# Shaping a minibinder against ribosomal protein S9

A tyrosine on one helix of archaeal 30S ribosomal protein S9 is the landmark of this site. Beside it lie a hydrophobic patch, a glycine-rich turn and a rim of charged residues. The binder is a helical protein of 92 residues. Every structure here is a model, and every effect on binding comes from computation, not experiment.

Target sequence: MASKKKGISTKGKKKEAKARATITAGKGVVRINSRSIETIPQEYIRQFIREPIDLCPHISQQVDIEVDAMGGGFVGQAVAARSAIAKALIEYAHDERLKKKFLAYDRLLLVDDPRRVEPKKPLGTKARKRKQLSKR

Starting binder: GPPPRKLTEEEAIARLKNMLREMVEGIEEEAEEDDDEEDVEELAEQFSRFLKRIIMRRLKRSGLPEAAERVKREIDEAFDKALAEYERRRSQ

Predicted starting complex, target first:
């Protein structure tokens, strides 16, 4: 936890994809693998990763976030990065209200992989679970 | 060039369908590396909810709330179709 980082690193995962976000005081720059997220060509990926940033603009405008993403596919890396960013914003702000806002907005902002962080639903079987999945 | 014009309902739907196609292709590529059908379903649900949020916000801001509801249903149908196709290929 070097002084350059202001002490905060967080992680996100989606299956084989992993991301580590490092948040420091700054001016609103967010990068993944040394490239600004604004240069990502796929609009849906850009907007997906921006969701936690856009939920707390006052904090996001005052920080820089560097994300190292690796493993898995491009979509999985986007999920992992989005989660790492969301966690970094919460840790930086140290604000339970922001955490509650993120969870109400989309639980997956803060939960990496339901199978790794939260036990699977009691039903366990694929067929039964699939018949009920619209409730997720 | 000419000034940008307000998107019509048809143009908004076409742009959404292109984004949805790109999302489905990305999820399918992820699934080829991960033979876990439950993870494909989770990704599809996550991106479906996300896309609906974007479209609802954009169409409501443009004064098209009925189109937003129709497009939301089309997103659900397209993701369900893509998941059914994926499951069919994996089962054969």
């Amino acid at each position: 936890m070097a002084s350059k980082k202001k002490g905060i690193s967080t992680k996100g995962k989606k299956k084989e994809a992993k991301a580590r976000a490092t948040i420091t005081a700054g001016k609103g720059v967010v990068r993944i693998n040394s490239r600004s997220i604004e240069t990502i060509p796929q609009e849906y990926i850009r907007q997906f990763i921006r969701e936690p940033i856009d939920l707390c603009p006052h904090i996001s405008q005052q920080v820089d976030i560097e994300v190292d993403a690796m493993g898995g596919g491009f979509v999985g890396q986007a999920v992992a990065a989005r989660s790492a960013i969301a966690k970094a914003l919460i840790e930086y702000a140290h604000d339970e209200r922001l955490k509650k806002k993120f969870l109400a907005y989309d639980r997956l902002l803060l939960v990496d992989d339901p199978r790794r962080v939260e036990p699977k639903k009691p039903l366990g079987t694929k067929a039964r679970k699939r018949k009920q999945l619209s409730k997720r | 060039g000419p000034p940008p014009r307000k998107l019509t309902e048809e143009e908004a739907i076409a742009r959404l369908k292109n984004m949805l196609r790109e999302m489905v292709e990305g999820i399918e590529e992820e699934a080829e590396e991960d033979d876990d059908e439950e993870d494909v379903e989770e990704l599809a649900e996550q991106f479906s909810r996300f896309l609906k949020r974007i479209i609802m916000r954009r169409l409501k801001r443009s004064g098209l709330p009925e189109a937003a509801e129709r497009v939301k249903r089309e997103i659900d149908e397209a993701f369900d179709k893509a998941l059914a196709e994926y499951e069919r290929r994996r089962s054969q």

Mutations are always in the binder. Each variant is built on and compared with the current lead, initially the starting design.

## The glycine-rich turn and hydrophobic patch

Would Glu30→Asp strengthen the binder's grip? No, predicted binding stays roughly where it was. At the end of the first helix, Glu30 hydrogen-bonds to the backbone of target Gly73 and Gly76. The shorter aspartate bonds to Phe74, Val75 and Gly76 instead, while salt bridges to target Lys15 and Glu43 disappear elsewhere. These changes may cancel, and glutamate stays.

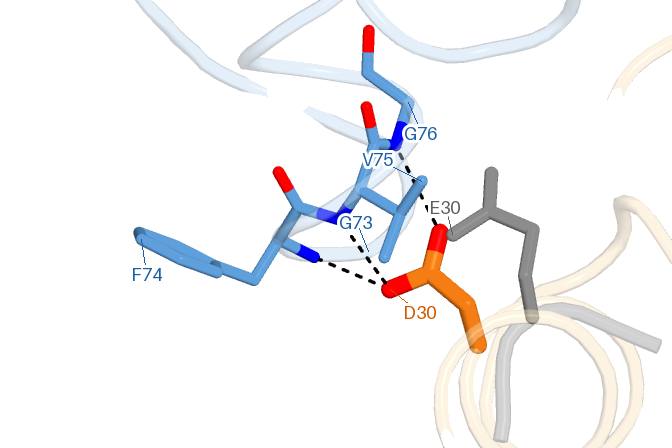
Glu30→Asp beside target Gly73 through Gly76, with the old side chain gray, the new one orange and target residues blue. Only one of the repeated predictions is pictured each time, with dashes for its possible hydrogen bonds; the text follows the consensus of the predictions, so the two can differ.

Does the Gln46→Phe variant retain less affinity than the current lead? Yes, it is predicted to retain less. Gln46, on the second helix, rests against target Phe48 and Leu108. Phenylalanine also reaches Val79, but the binder shifts and its Asp34 leaves target Lys15. The rigid ring may be too bulky here.

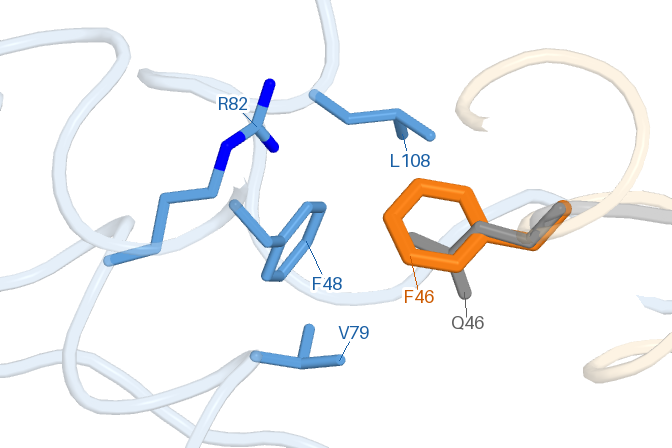
Gln46→Phe among target Phe48, Val79, Arg82 and Leu108, with the old binder laid onto the new pose.

True or false: Leu43→Glu would cost the binder some binding. True, the model predicts a loss. Leu43 lies against target Lys14 and Val75. Glutamate forms salt bridges with Lys14 and Lys15 but gives up the valine, suggesting that nonpolar packing is worth more here than charge pairing.

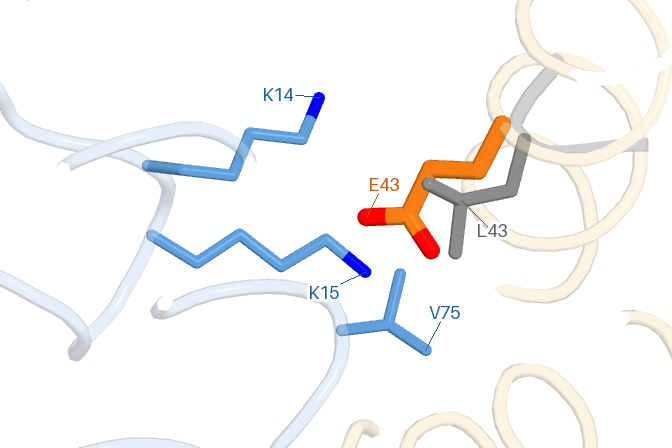
Leu43→Glu near target Lys14, Lys15 and Val75, with the old binder superimposed on the new pose.

## The tyrosine and the charged rim

Is binding preserved, improved or reduced following Glu22→Asp? Improved, by prediction, and this variant becomes the current lead. Glu22, on the first helix, touches target Tyr44 and makes a backbone hydrogen bond with it. Aspartate keeps the packing but loses the bond as the binder repositions, so the contacts do not explain the gain.

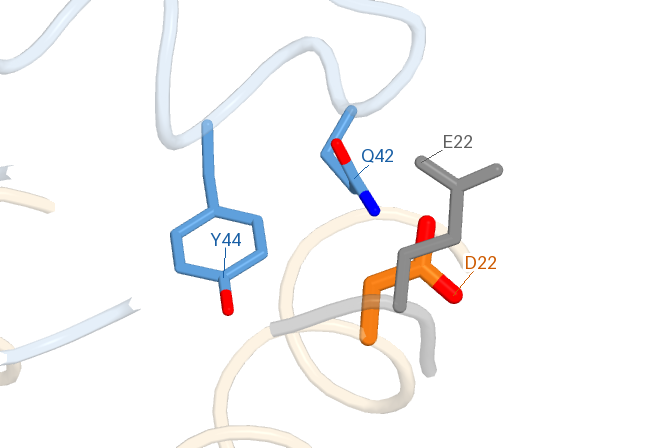
Glu22→Asp next to target Gln42 and Tyr44.

Would Arg53→Met tighten the binder's hold? No, it weakens the predicted grip. From the second helix, Arg53 forms salt bridges with target Glu51 and Asp106 and hydrogen-bonds to Tyr105. Methionine merely leans on Tyr105. Removing the positive charge near target Arg82 apparently cannot repay the lost polar contacts.

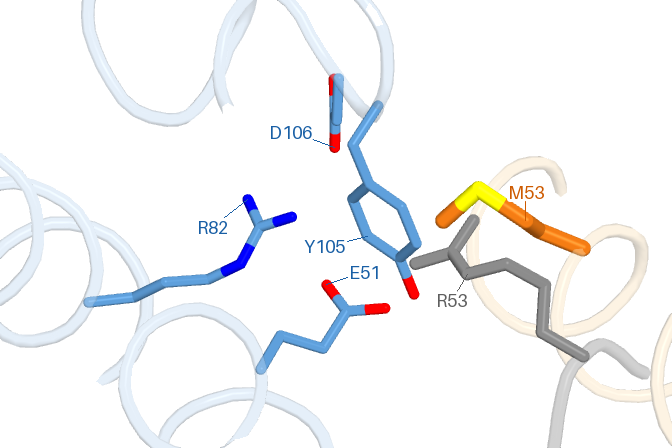
Arg53→Met with target Glu51, Arg82, Tyr105 and Asp106.

Does the Glu38→Trp variant have less affinity than the current lead? Yes, its computed affinity is lower. Glu38, early in the second helix, only grazes target Val117 and Glu118. Tryptophan settles against Arg115 and the pose changes. An acid may suit this largely basic stretch of the target better than a large ring.

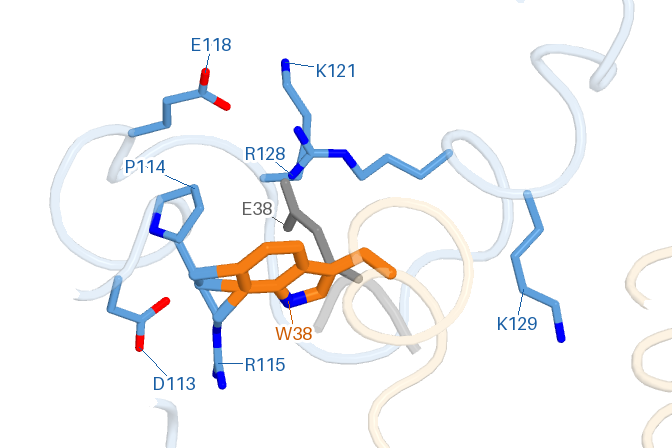
Glu38→Trp near target Asp113, Pro114, Arg115 and Glu118.

True or false: Met19→His would sacrifice some binding. True, and the predicted loss is large. Met19 extends from the first helix onto target Glu43 and Tyr44. Histidine finds no lasting contact, and binder Asp39 loses its salt bridge to target Lys15. A flexible, nonpolar chain probably covers the tyrosine in a way that a polar ring cannot.

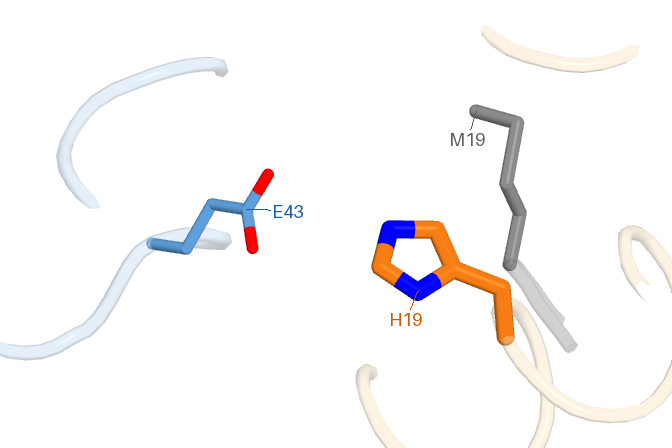
Met19→His beside target Glu43, with the old binder overlaid on the new pose.

## The second and third helices

Is binding preserved, improved or reduced following Phe47→Ile, Phe50→Asn and Lys72→Gln together? Sharply reduced, in the model. Phe47 spans target Tyr44, Phe48, Val75 and Val79, whereas isoleucine misses the valines. Phe50 covers target Tyr44, Gln47, Phe48 and Glu51, whereas asparagine hardly reaches the surface. Binder Arg53 also loses target Glu51. Position 72 has no steady contact either way, so lost aromatic packing is the likely cause, though no mutation can be singled out.

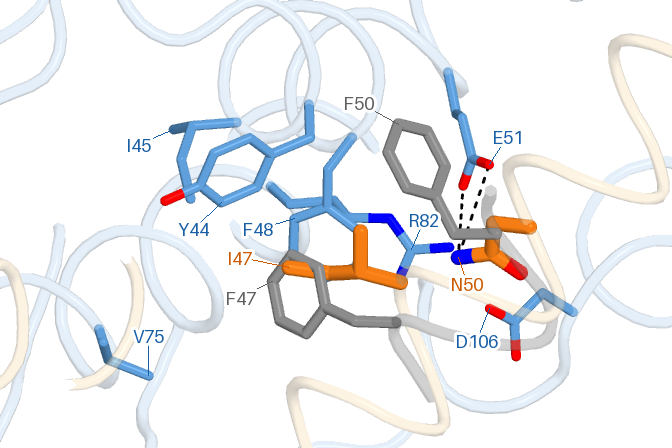
Phe47→Ile and Phe50→Asn facing target Tyr44, Phe48, Glu51 and Val75.

Would Ala82→Met strengthen the grip? Yes, it strengthens predicted binding and is carried forward. Neither residue at this third-helix position holds the target. As the pose shifts, binder Asp36 pairs with target Lys15, binder Asp39 switches from Lys15 to Lys14, and binder Ile54 leaves target Gln47. The benefit seems indirect, perhaps through packing within the binder.

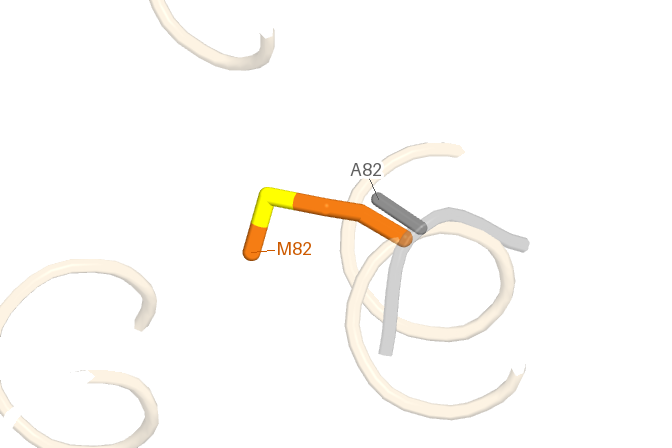
Ala82→Met, with no target residue close enough to draw.

Does the Gln46→Leu variant retain less affinity than the current lead? No, about the same is predicted, and glutamine stays. Both side chains contact target Phe48, Val79 and Leu108. Since leucine is tolerated, phenylalanine's earlier difficulty probably reflects size or shape more than hydrophobicity.

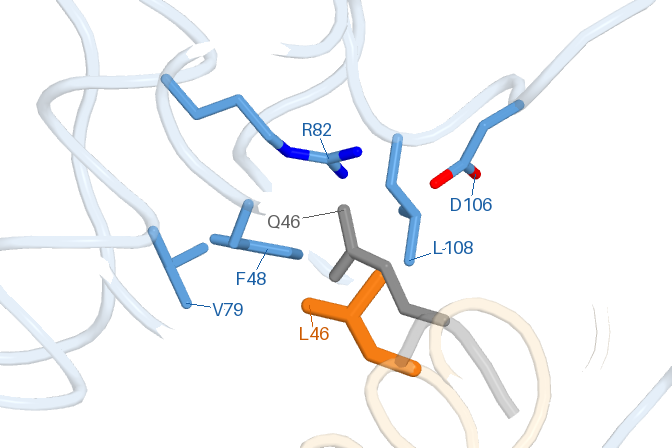
Gln46→Leu among target Phe48, Val79 and Leu108.

True or false: Glu37→Gln would cost some binding. False; modelled binding is about retained, and the current lead stands. Glu37, near the start of the second helix, only brushes target Lys126 and Arg128, and glutamine has no stable partner. Nearby salt bridges rearrange, but this charge looks dispensable.

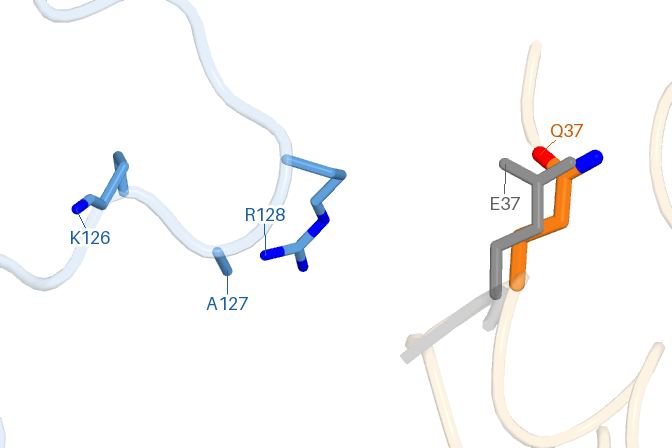
Glu37→Gln near target Lys126, Ala127 and Arg128.

Is binding preserved, improved or reduced following Glu38→Ser, Arg53→His and Arg89→His? The prediction is reduced binding. Serine drops the salt bridge that Glu38 now makes with target Arg116. His53 still touches target Tyr105 but lacks arginine's bridges to Glu51 and Asp106. Position 89 remains out of contact. The result echoes Arg53→Met, although the blame cannot be divided.

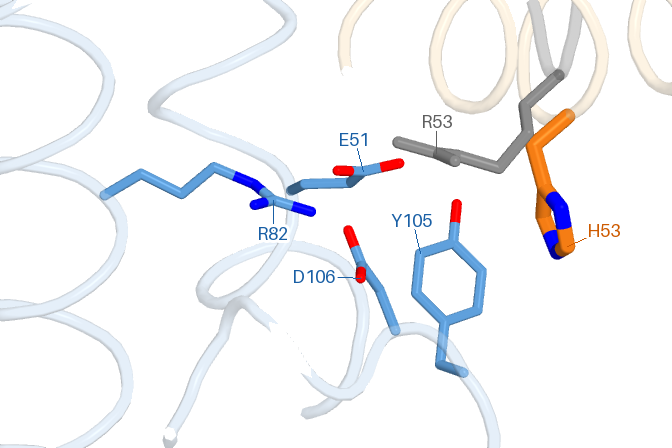
Arg53→His with target Glu51, Arg82, Tyr105 and Asp106.

Would Ser91→Ala improve the binder's hold? No, expected binding is little changed, and serine is kept. Neither residue engages the target from this end of the third helix. Elsewhere, binder Asp34 and Asp36 gain salt bridges while Glu38 loses packing, to no clear net effect.

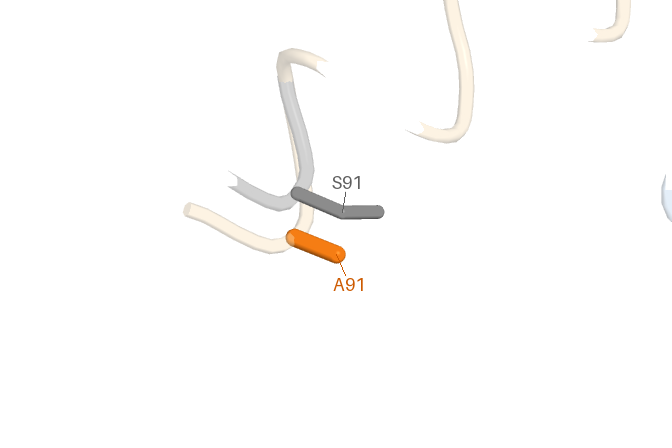
Ser91→Ala, with the old binder laid onto the new pose and no target residue near enough to show.

Does the Phe50→Tyr variant hold less affinity than the current lead? Yes, it is computed to hold less. Phe50 sits against target Gln47, Phe48 and Glu51. Tyrosine adds hydrogen bonds to the backbone of target Tyr44 and Phe48, but loses Gln47 as the binder moves. Accommodating the hydroxyl may cost more than those bonds return.

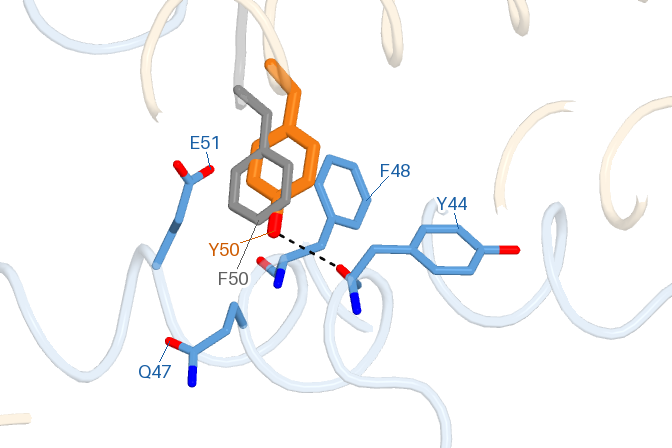
Phe50→Tyr against target Tyr44, Gln47, Phe48 and Glu51.

## Around the turn and behind the interface

True or false: Glu33→Arg would weaken binding. False; it gains predicted binding and becomes the current lead. Glu33, at the tip of the first helix, skims target Gly73. Arginine lies across Gly72 and Gly73, and binder Asp34 regains its bridge to target Lys15, although binder Glu30 loses its hold on the turn. The longer side chain may cover this glycine surface better.

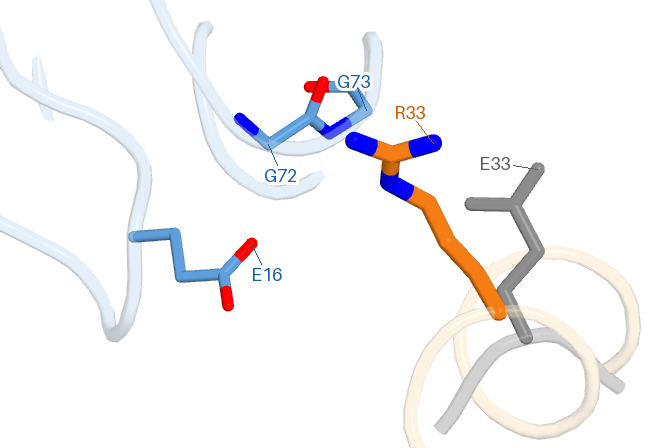
Glu33→Arg beside target Glu16, Gly72 and Gly73.

Is binding preserved, improved or reduced following Glu29→Arg? Roughly preserved, by prediction, so the current lead is unchanged. Glu29, one helical turn before Arg33, scarcely meets target Phe74, and arginine makes no persistent contact. Charge seems to matter little at this fringe position.

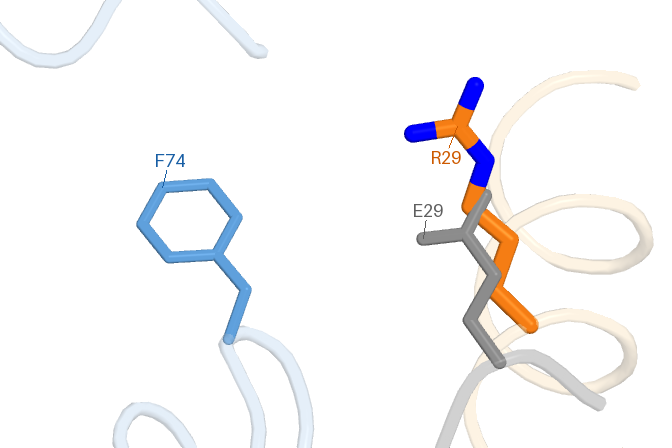
Glu29→Arg near target Phe74.

Would Leu83→Asn strengthen the grip? No, the modelled grip weakens. Neither side chain holds the target, yet the binder shifts, and its Arg53 and Arg58 lose hydrogen bonds to target Tyr105 and Gln47, respectively. A polar residue in the third helix may disturb the packing that supports the binding face.

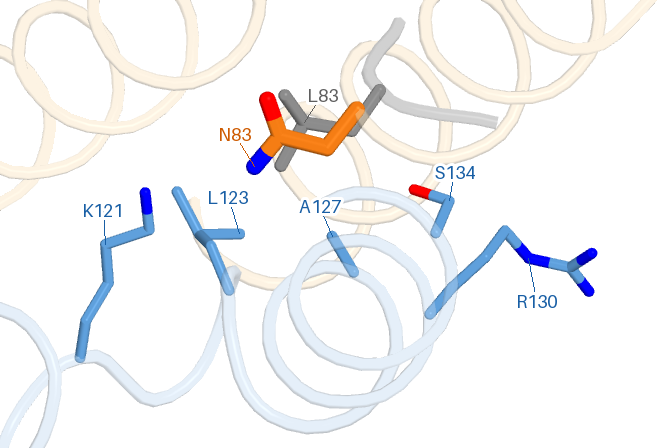
Leu83→Asn with target Lys121, Leu123, Ala127 and Arg130.

Does the variant combining Met23→Ala, Glu30→Asp and Asp39→Tyr retain less affinity than the current lead? No, it is predicted to hold more, and all three are kept. Ala23 touches target Tyr44, as methionine does. Where Glu30 now barely reaches the turn, Asp30 hydrogen-bonds to the backbone of target Phe74, Val75 and Gly76. Tyr39 trades a salt bridge with target Lys14 for packing against it, still touches Lys15, and bonds to the Gly76 backbone. Better anchoring of the turn is plausible, but no mutation earns the credit alone, and Glu30→Asp by itself made little difference in the starting design.

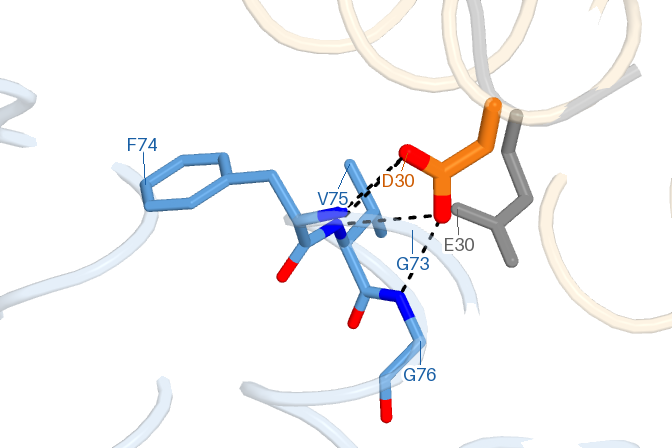
Glu30→Asp against target Gly73, Phe74, Val75 and Gly76.

## What the target wants

The best design carries Glu22→Asp, Met23→Ala, Glu30→Asp, Glu33→Arg, Asp39→Tyr and Ala82→Met. Its interface is confidently modelled, and its predicted binding is far better than the starting design's.

Final binder: GPPPRKLTEEEAIARLKNMLRDAVEGIEEDAERDDDEEYVEELAEQFSRFLKRIIMRRLKRSGLPEAAERVKREIDEAFDKMLAEYERRRSQ

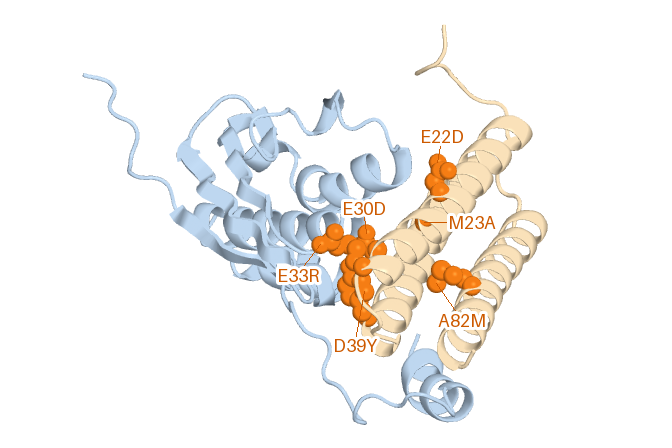
The final complex, with the target pale blue, the binder pale orange and side chains that differ from the start as orange spheres.

The predictions favor a nonpolar center: binder Met19 on target Tyr44, Leu43 on target Val75, and Phe47 and Phe50 around target Phe48. Binder position 46 accepts glutamine or leucine, and position 22 prefers aspartate to glutamate.

At the edges, they favor binder Arg53 between target Glu51 and Asp106, and Arg33 over the glycine-rich turn. Binder Asp30 and Tyr39, introduced together with Ala23, offer hydrogen bonds to that turn's backbone, while nearby acids meet target Lys14, Lys15 and Arg116. Behind the interface, nonpolar Met82 and Leu83 are preferred.

The models argue against histidine at binder position 19, bulky rings at 38 or 46, and removing arginine from 53. Above all, avoid trading nonpolar packing for polar contacts at 43 or 50, where new salt bridges or hydrogen bonds come with weaker predicted binding.